Editing a nanobody against a bacterial YchJ-like protein

The target was a bacterial YchJ-like middle NTF2-like domain-containing protein.

Target sequence: MKNCYCSSDRPFADCCQLFLEGKAKPSTAEALMRSRYSAYVTVDVAYLLKTTHPSTRKLHNAETIENWAKSNSWQRLEIISIVDGGEKDKQGIVEFKVFYLDSESKPQIHHERSNFAKELGKWFFVDGKIIEIII

Starting nanobody, numbered sequentially rather than by an antibody scheme: QVKLQESGGGLVQPGESLTLSCAVSVRTFRLYLLGWYRQAPGKQREMVASIISKSNAKYLDSVKGRFTVSRDNTKNTVKLQMNSLKPEDTAIYYCNAQRLGFSPYVEYWGQGTQVTVSS

Backbone model:
């Protein structure tokens, strides 16, 4: 039994796999974010495009997404903070960190604050901002 | 403001070599997919080479084995080494940078540098 990639400590089959296969839909912005991370790990470009808000979807390049997802060894997702994005909300912000090894096996951290919107009962990723840590 | 500045173009004879260089003014250079595109008169712009890392580069089939793309993350530069140049390589060459990540990609283009291989 494989734990979900999203670090929820639930089996993949009972967590993000349900969303990726279309058997359920994420009810919160956090659930959508976790499922999109799992889509990067499994290189599910169709899911990533489908769950991107129509207003920003055309800015994405499917081949670039695929290449980036395949070039990294994804380690874990850490949710840092959530503002709104609950079942009854129409907007949400999820701040997260993704830990991965790049194509040269060097550890990297991707830190982002992402905006989500709910339309017609479906959550979509809208856009996000990379948070740079200067030490 | 992100700026891409190409250099190294010029007029050469068939079989000769050129090195194109592009300086990219961004703070998070390592987070960009860097590439070289070209456009010959009357043709569509085409990708020539792209690079994420030393071990992740892609090439147009017609330039494989002749062209090499590289990047220097300390100098924020991407280079295209063009060997065994042919007249059909004549074009304006453009530097391209696309930000990688989980958000919509942001794309930037340089103004281009002319490469002419005499026939």
């Amino acid at each position: 039994m494989k734990n979900c990639y999203c670090s929820s400590d639930r089996p993949f089959a009972d967590c993000c796999q349900l969303f990726l296969e279309g058997k359920a839909k994420p009810s919160t912005a956090e659930a959508l974010m976790r499922s999109r991370y799992s889509a990067y790990v499994t290189v599910d470009v169709a899911y990533l495009l489908k769950t991107t808000h129509p207003s920003t979807r055309k800015l994405h390049n499917a081949e670039t997404i695929e290449n980036w997802a395949k070039s990294n060894s994804w380690q874990r997702l850490e949710i840092i903070s959530i503002v709104d994005g609950g079942e009854k909300d129409k907007q949400g912000i999820v701040e997260f960190k993704v830990f991965y090894l790049d194509s040269e096996s060097k550890p990297q951290i991707h830190h982002e604050r992402s905006n989500f919107a709910k339309e017609l009962g479906k959550w979509f990723f809208v856009d996000g901002k990379i948070i740079e840590i200067i030490i | 403001q992100v700026k891409l500045q190409e250099s190294g173009g010029g007029l050469v004879q068939p079989g000769e070599s050129l090195t194109l260089s592009c300086a990219v003014s961004v703070r998070t250079f390592r987070l960009y997919l860097l590439g070289w595109y070209r456009q010959a008169p009357g043709k569509q712009r085409e990708m020539v080479a792209s690079i994420i890392s030393k071990s992740n580069a892609k090439y147009l089939d017609s330039v494989k084995g002749r062209f090499t793309v590289s990047r220097d993350n300390t100098k924020n530069t991407v280079k295209l080494q063009m060997n065994s140049l042919k007249p059909e390589d004549t074009a304006i060459y453009y530097c391209n940078a696309q930000r990688l990540g989980f958000s919509p990609y942001v794309e930037y283009w340089g103004q281009g540098t002319q490469v002419t291989v005499s026939s």

Nothing was measured in a laboratory: every structure and every outcome here was a computed prediction.

The first variant combined Leu31→Tyr in the binder's CDR1 loop with Gly101→Met and Phe102→Met in CDR3, and it ranked worse than the starting design. Neither could be placed reliably on the target, so contacts could not explain the difference. The starting design remained the parent sequence, the best so far and the basis for further edits.

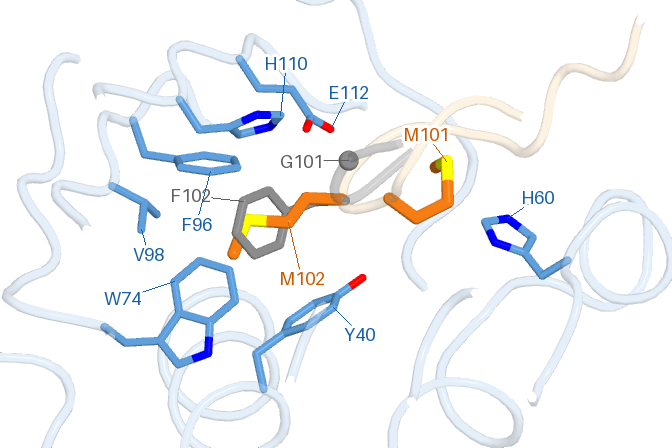
Binder edits Phe102→Met and Gly101→Met are shown with target Tyr40, Trp74 and Glu112, with old side chains gray, new ones orange and target residues blue. These views use one predicted model apiece and draw its polar contacts as dashes; the discussion ignores those that don't recur across predictions.

With Thr28→Asn in CDR1 and Gly101→Ser and Tyr105→Phe in CDR3, predicted affinity increased greatly. A well-defined pose emerged, in which binder Ser101 hydrogen-bonded to target Glu112 and lay against target Ile130. Binder Asn28 and Phe105 only grazed target Glu132 and Leu59, respectively. Serine adds a hydroxyl suited to a carboxylate and is less flexible than glycine, so it may have settled the loop, although its effect was not isolated. All three edits were carried forward.

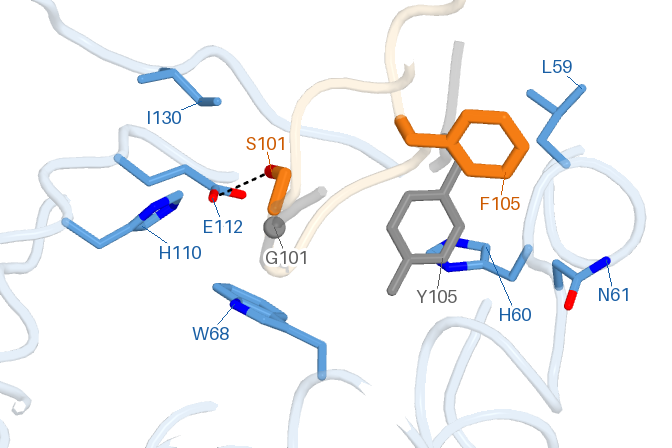
Binder edits Tyr105→Phe and Gly101→Ser are shown with target Leu59, Glu112 and Ile130.

Leu33→Tyr in CDR1, Ser53→Arg in CDR2 and Ser103→Arg in CDR3 were together predicted to be highly damaging. In the parent sequence, binder Ser103 hydrogen-bonded to target Glu112 through both backbone and side chain, and nestled against target Phe125 and Gly128. The other two positions made only glancing contact. Arginine may have been too long for the space at 103, but the variant gave no dependable pose and was dropped.

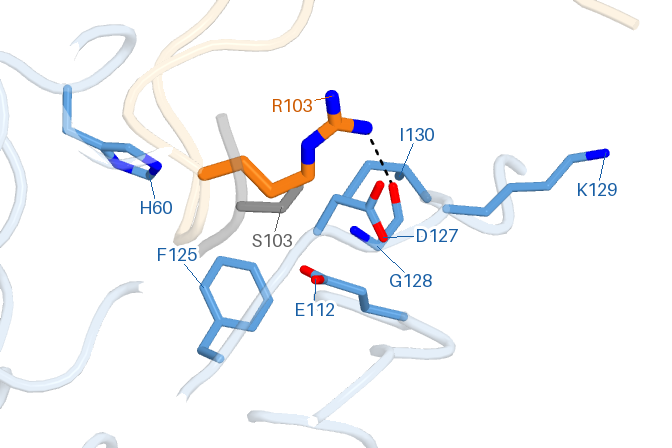
Binder edit Ser103→Arg is shown with target Glu112, Phe125 and Gly128.

A variant carrying Leu33→Ile and Phe105→Pro ranked worse and was not kept. Before and after, binder position 33 merely brushed target Thr64, as position 105 did target Leu59, so the contacts left the decline unexplained. Proline restricts the backbone and might have disturbed the shape of CDR3.

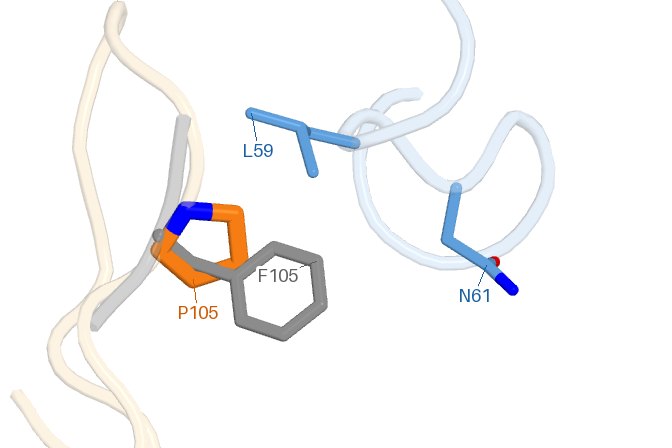
Binder edit Phe105→Pro is shown with target Leu59 and Asn61.

When Ser53→Arg was paired with Ser103→His, predicted affinity decreased sharply, and the parent sequence stood. No clear pose remained. A histidine ring might not fit where the small serine had bonded to target Glu112. However, both variants with a large residue at binder position 103 also carried Arg53, so either position could have been responsible.

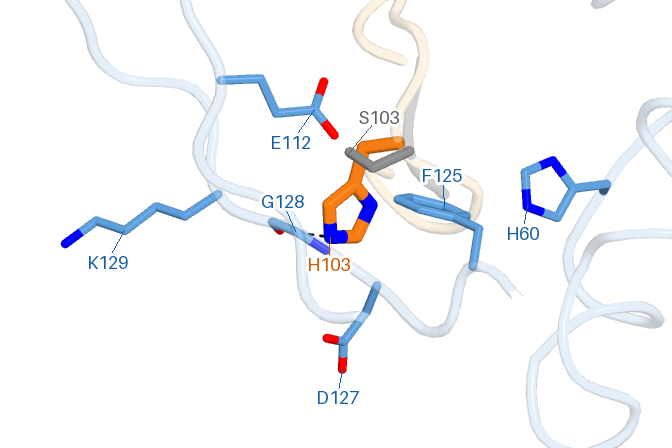
Binder edit Ser103→His is shown with target His60, Glu112 and Phe125.

The variant with Leu31→Met and Phe102→Trp ranked far worse and was discarded. Binder Leu31 had rested on target Gln108, while Phe102 had occupied a largely aromatic pocket formed by target Tyr40, Trp68, Trp74, Phe96, Val98 and His110. Tryptophan is also aromatic, but its larger double ring may have overfilled that space. Without a reliable pose for the variant, this remained an inference.

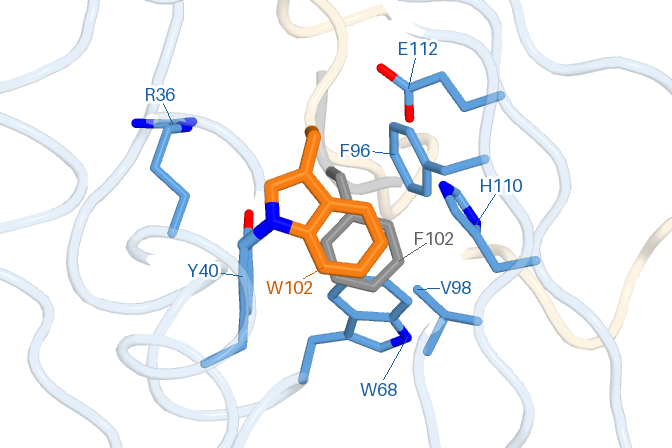
Binder edit Phe102→Trp is shown with target Tyr40, Trp68, Phe96 and His110.

Three adjacent CDR3 edits, Arg99→Trp, Leu100→Tyr and Ser101→Trp, were predicted to be severely damaging. In the parent sequence, binder Arg99 formed a salt bridge with target Glu132 and leaned on target Ile130, while binder Leu100 lay against target Trp68. The edits replaced a positive charge and the Ser101 hydroxyl with bulky rings, which plausibly explained why the pose became uncertain. None was retained.

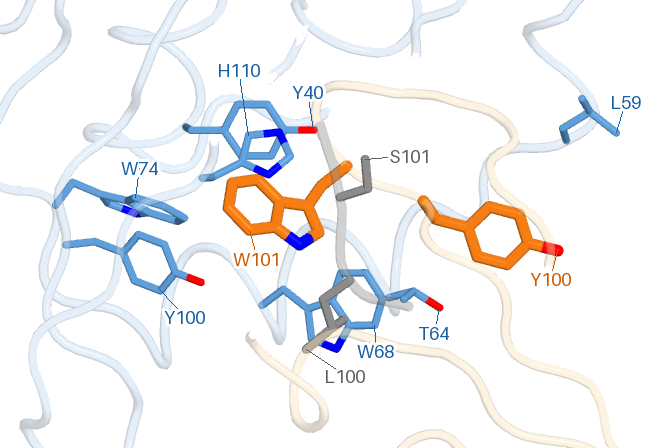
Binder edits Ser101→Trp and Leu100→Tyr are shown with target Thr64, Trp68 and His110.

Combining Leu31→Val, Leu100→Tyr and Ser103→Ala gave a variant that ranked far worse. Binder Val31 still met target Gln108, but Tyr100 sat on target Thr64 instead of Trp68. Binder Ala103 kept the backbone hydrogen bond to target Glu112 but, lacking a hydroxyl, lost the side-chain one. The pose shifted, gaining contacts with target Glu132 and Ile135 while binder Ile52 left target Asn67 and Trp68. The gains apparently did not cover the losses, and the parent sequence was unchanged.

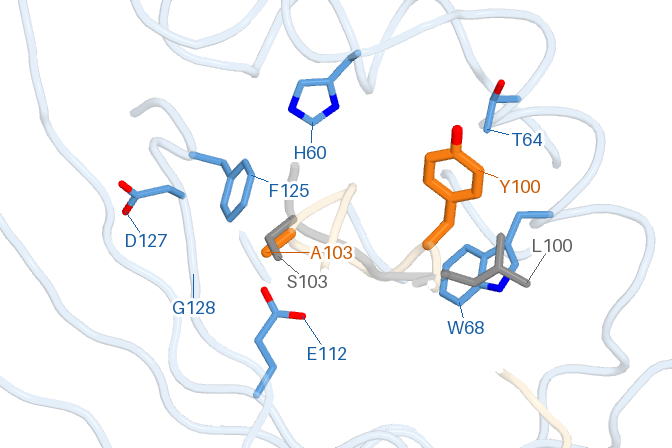
Binder edits Ser103→Ala and Leu100→Tyr are shown with target Thr64, Trp68 and Glu112.

Leu100→Tyr and Ser103→Ala were next joined by Asn28→Thr, and predicted affinity decreased steeply. The contacts at binder positions 100 and 103 changed as before, and a shift in pose again drew Ile52 off the target. New hydrogen bonds, including one from binder Thr28 to target Glu132, did not rescue the variant, which was set aside. The repeated pattern implicated the two shared edits without separating them.

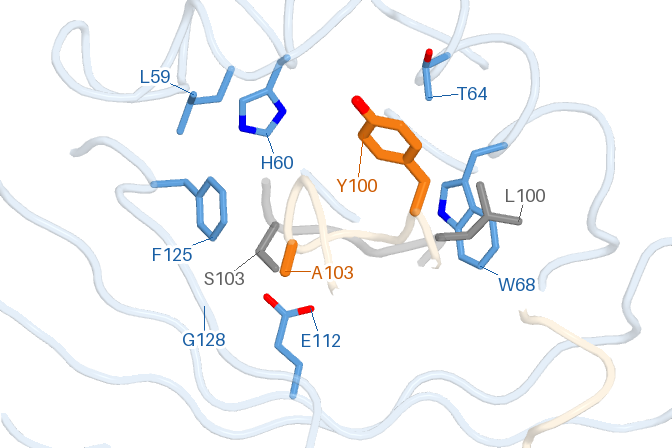
Binder edits Ser103→Ala and Leu100→Tyr are shown with target Thr64, Glu112 and Gly128.

The pair Ser53→Asn and Ser101→Thr ranked far worse and was not adopted. Binder Asn53 hydrogen-bonded to target Ser103, which the old serine had hardly reached, and binder Thr101 preserved the contacts with target Glu112 and Ile130. These contacts did not account for the drop. One possibility was that threonine's extra methyl group strained a closely fitted loop.

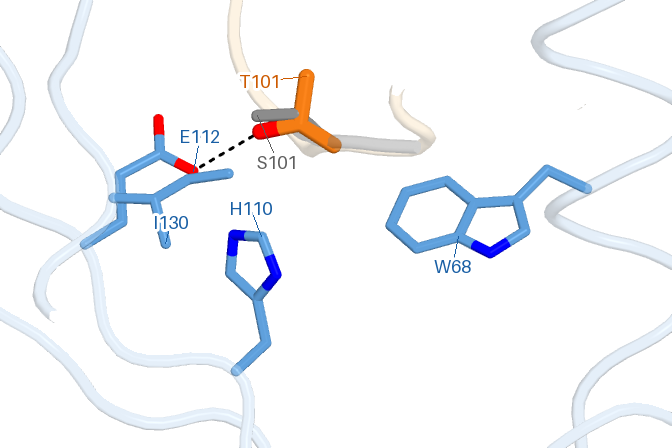
Binder edit Ser101→Thr is shown with target His110, Glu112 and Ile130.

Leu100→Ile with Ser101→Tyr was predicted to be strongly damaging, so the parent sequence stayed. The variant had no trustworthy pose. Isoleucine branches closer to the backbone than leucine and may have fitted target Trp68 less well. Tyrosine holds its hydroxyl much farther out than serine, perhaps too far for the same bond to target Glu112.

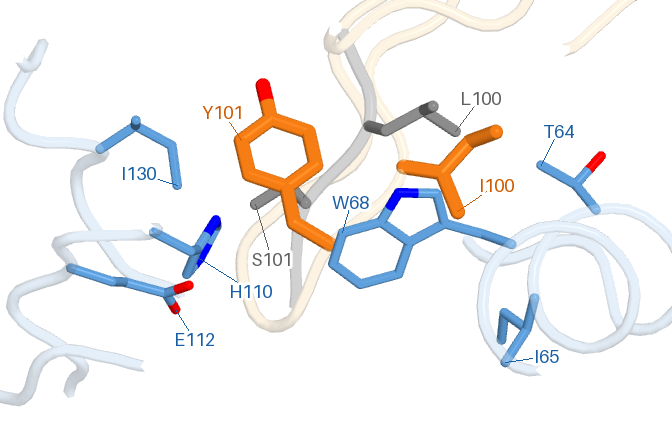
Binder edits Ser101→Tyr and Leu100→Ile are shown with target Trp68, Glu112 and Ile130.

After Arg99→Asn and Phe102→Ala, predicted affinity decreased by a wide margin, and the binder could no longer be placed with confidence. Neutral asparagine could not reproduce the salt bridge to target Glu132, and alanine would have left the aromatic pocket mostly empty. Either loss might have sufficed, and neither edit was kept.

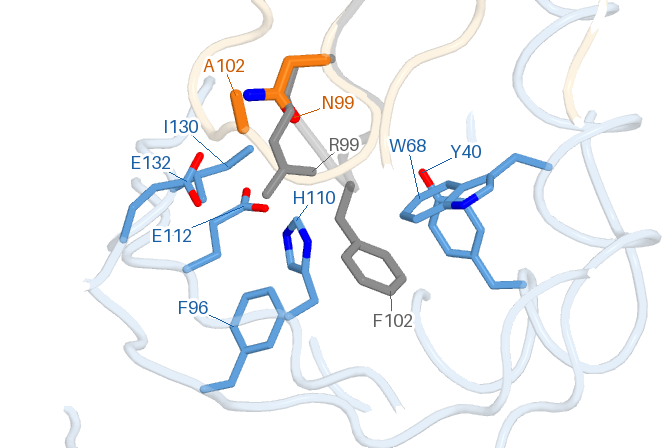
Binder edits Phe102→Ala and Arg99→Asn are overlaid on the pose of the parent sequence, with target Tyr40, Trp68 and Glu132.

A variant with Leu31→Ala in CDR1 and Ile52→Leu in CDR2 ranked far better. The smaller Ala31 nearly withdrew from target Gln108, which now hydrogen-bonded to binder Asn28. Leu52 lay against target Asn67 and Trp68, as isoleucine had. Binder Phe102 added contacts with target Met33 and Tyr37, while binder Asn73 lost a hydrogen bond to target Glu104. Together, the edits may have let the phenyl ring seat more fully in its pocket. This variant became the parent sequence.

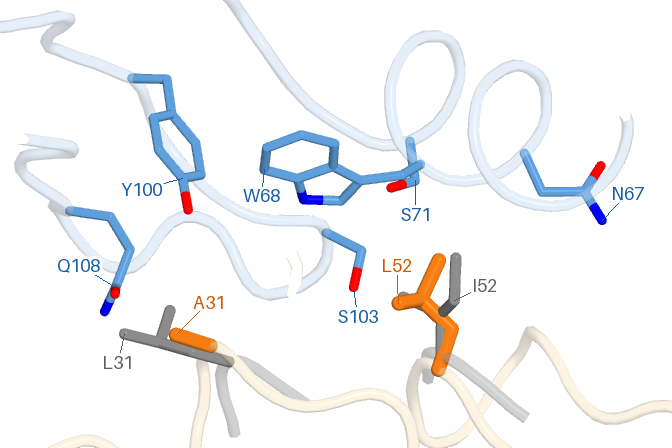
Binder edits Ile52→Leu and Leu31→Ala are shown with target Asn67, Trp68 and Gln108.

Two CDR2 edits, Ser53→Asn and Ala57→Ile, were predicted to be advantageous, and both were carried forward. Binder Ser53 had by now been hydrogen-bonding to target Ser103; the longer asparagine rested against that residue and bonded to target Ser71 instead. Binder Asn56 also gained a hydrogen bond to target Asn67. Position 57 made no consistent target contact before or after, so any contribution was probably indirect. Since Asn53 was compatible with a gain here, Thr101 seemed the likelier cause of the earlier drop, although the surrounding sequence differed.

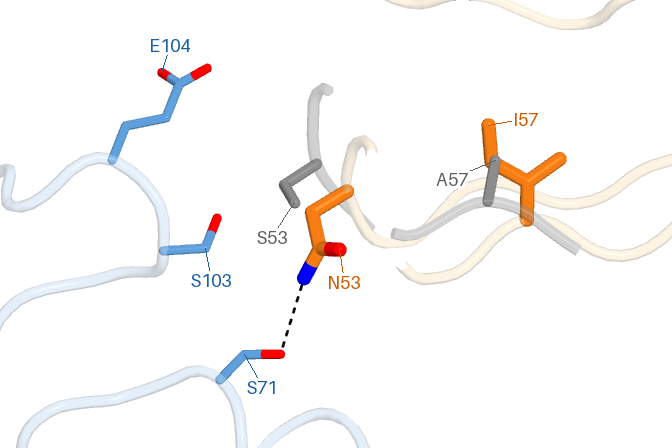
Binder edits Ser53→Asn and Ala57→Ile are shown with target Ser71, Ser103 and Glu104.

With Leu52→Tyr, Leu100→Tyr and Ser101→Ile, the variant ranked far worse than the new parent sequence and was discarded. Both binder leucines had pressed against target Trp68, where tyrosines may have been too bulky, and isoleucine had no hydroxyl to offer target Glu112. No reliable pose was available to check either explanation.

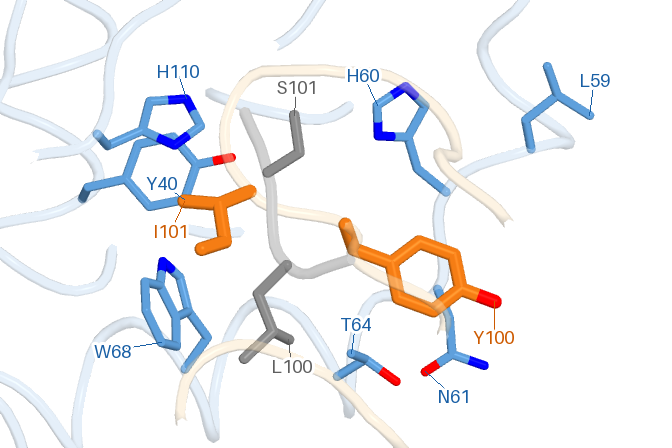
Binder edits Ser101→Ile and Leu100→Tyr are shown with target Thr64, Trp68 and His110.

The best design overall carried Thr28→Asn, Leu31→Ala, Ile52→Leu, Ser53→Asn, Ala57→Ile, Gly101→Ser and Tyr105→Phe. It ranked far better than the start and had a confidently predicted interface.

Final sequence: QVKLQESGGGLVQPGESLTLSCAVSVRNFRAYLLGWYRQAPGKQREMVASILNKSNIKYLDSVKGRFTVSRDNTKNTVKLQMNSLKPEDTAIYYCNAQRLSFSPFVEYWGQGTQVTVSS

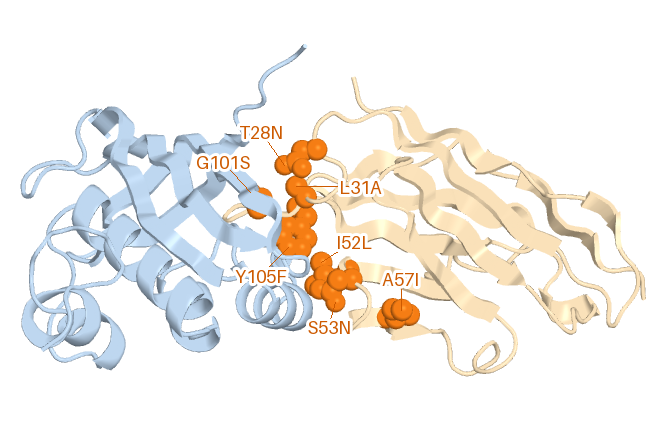
The whole final complex is shown with the target pale blue, the binder pale orange and the side chains that differ from the start as orange spheres.

Against this target, the predictions favored an interface centered on CDR3. Binder Phe102 filled the pocket lined by target Met33, Tyr37, Tyr40, Trp68, Trp74, Phe96, Val98 and His110. Small hydroxyl-bearing serines at binder positions 101 and 103 held target Glu112, leucine at 100 met target Trp68, and a positive arginine at 99 paired with target Glu132. Binder Pro104 and Phe105 added packing along target Leu59, His60 and Thr64.

Around that center, the favored design had a small residue at binder position 31, leucine at 52, and asparagines at 28, 53 and 56 for hydrogen bonds to target Gln108, Ser71 and Asn67. Positive side chains matched the acidic surroundings, binder Arg30 with target Asp102 and Glu104 and binder Lys58 with target Glu63, though neither was varied. Because the edits came in groups, the warnings were tentative: the predictions disfavored variants that enlarged either CDR3 serine or removed its hydroxyl, put tyrosine at 100, removed the charge at 99, or made Phe102 larger or smaller.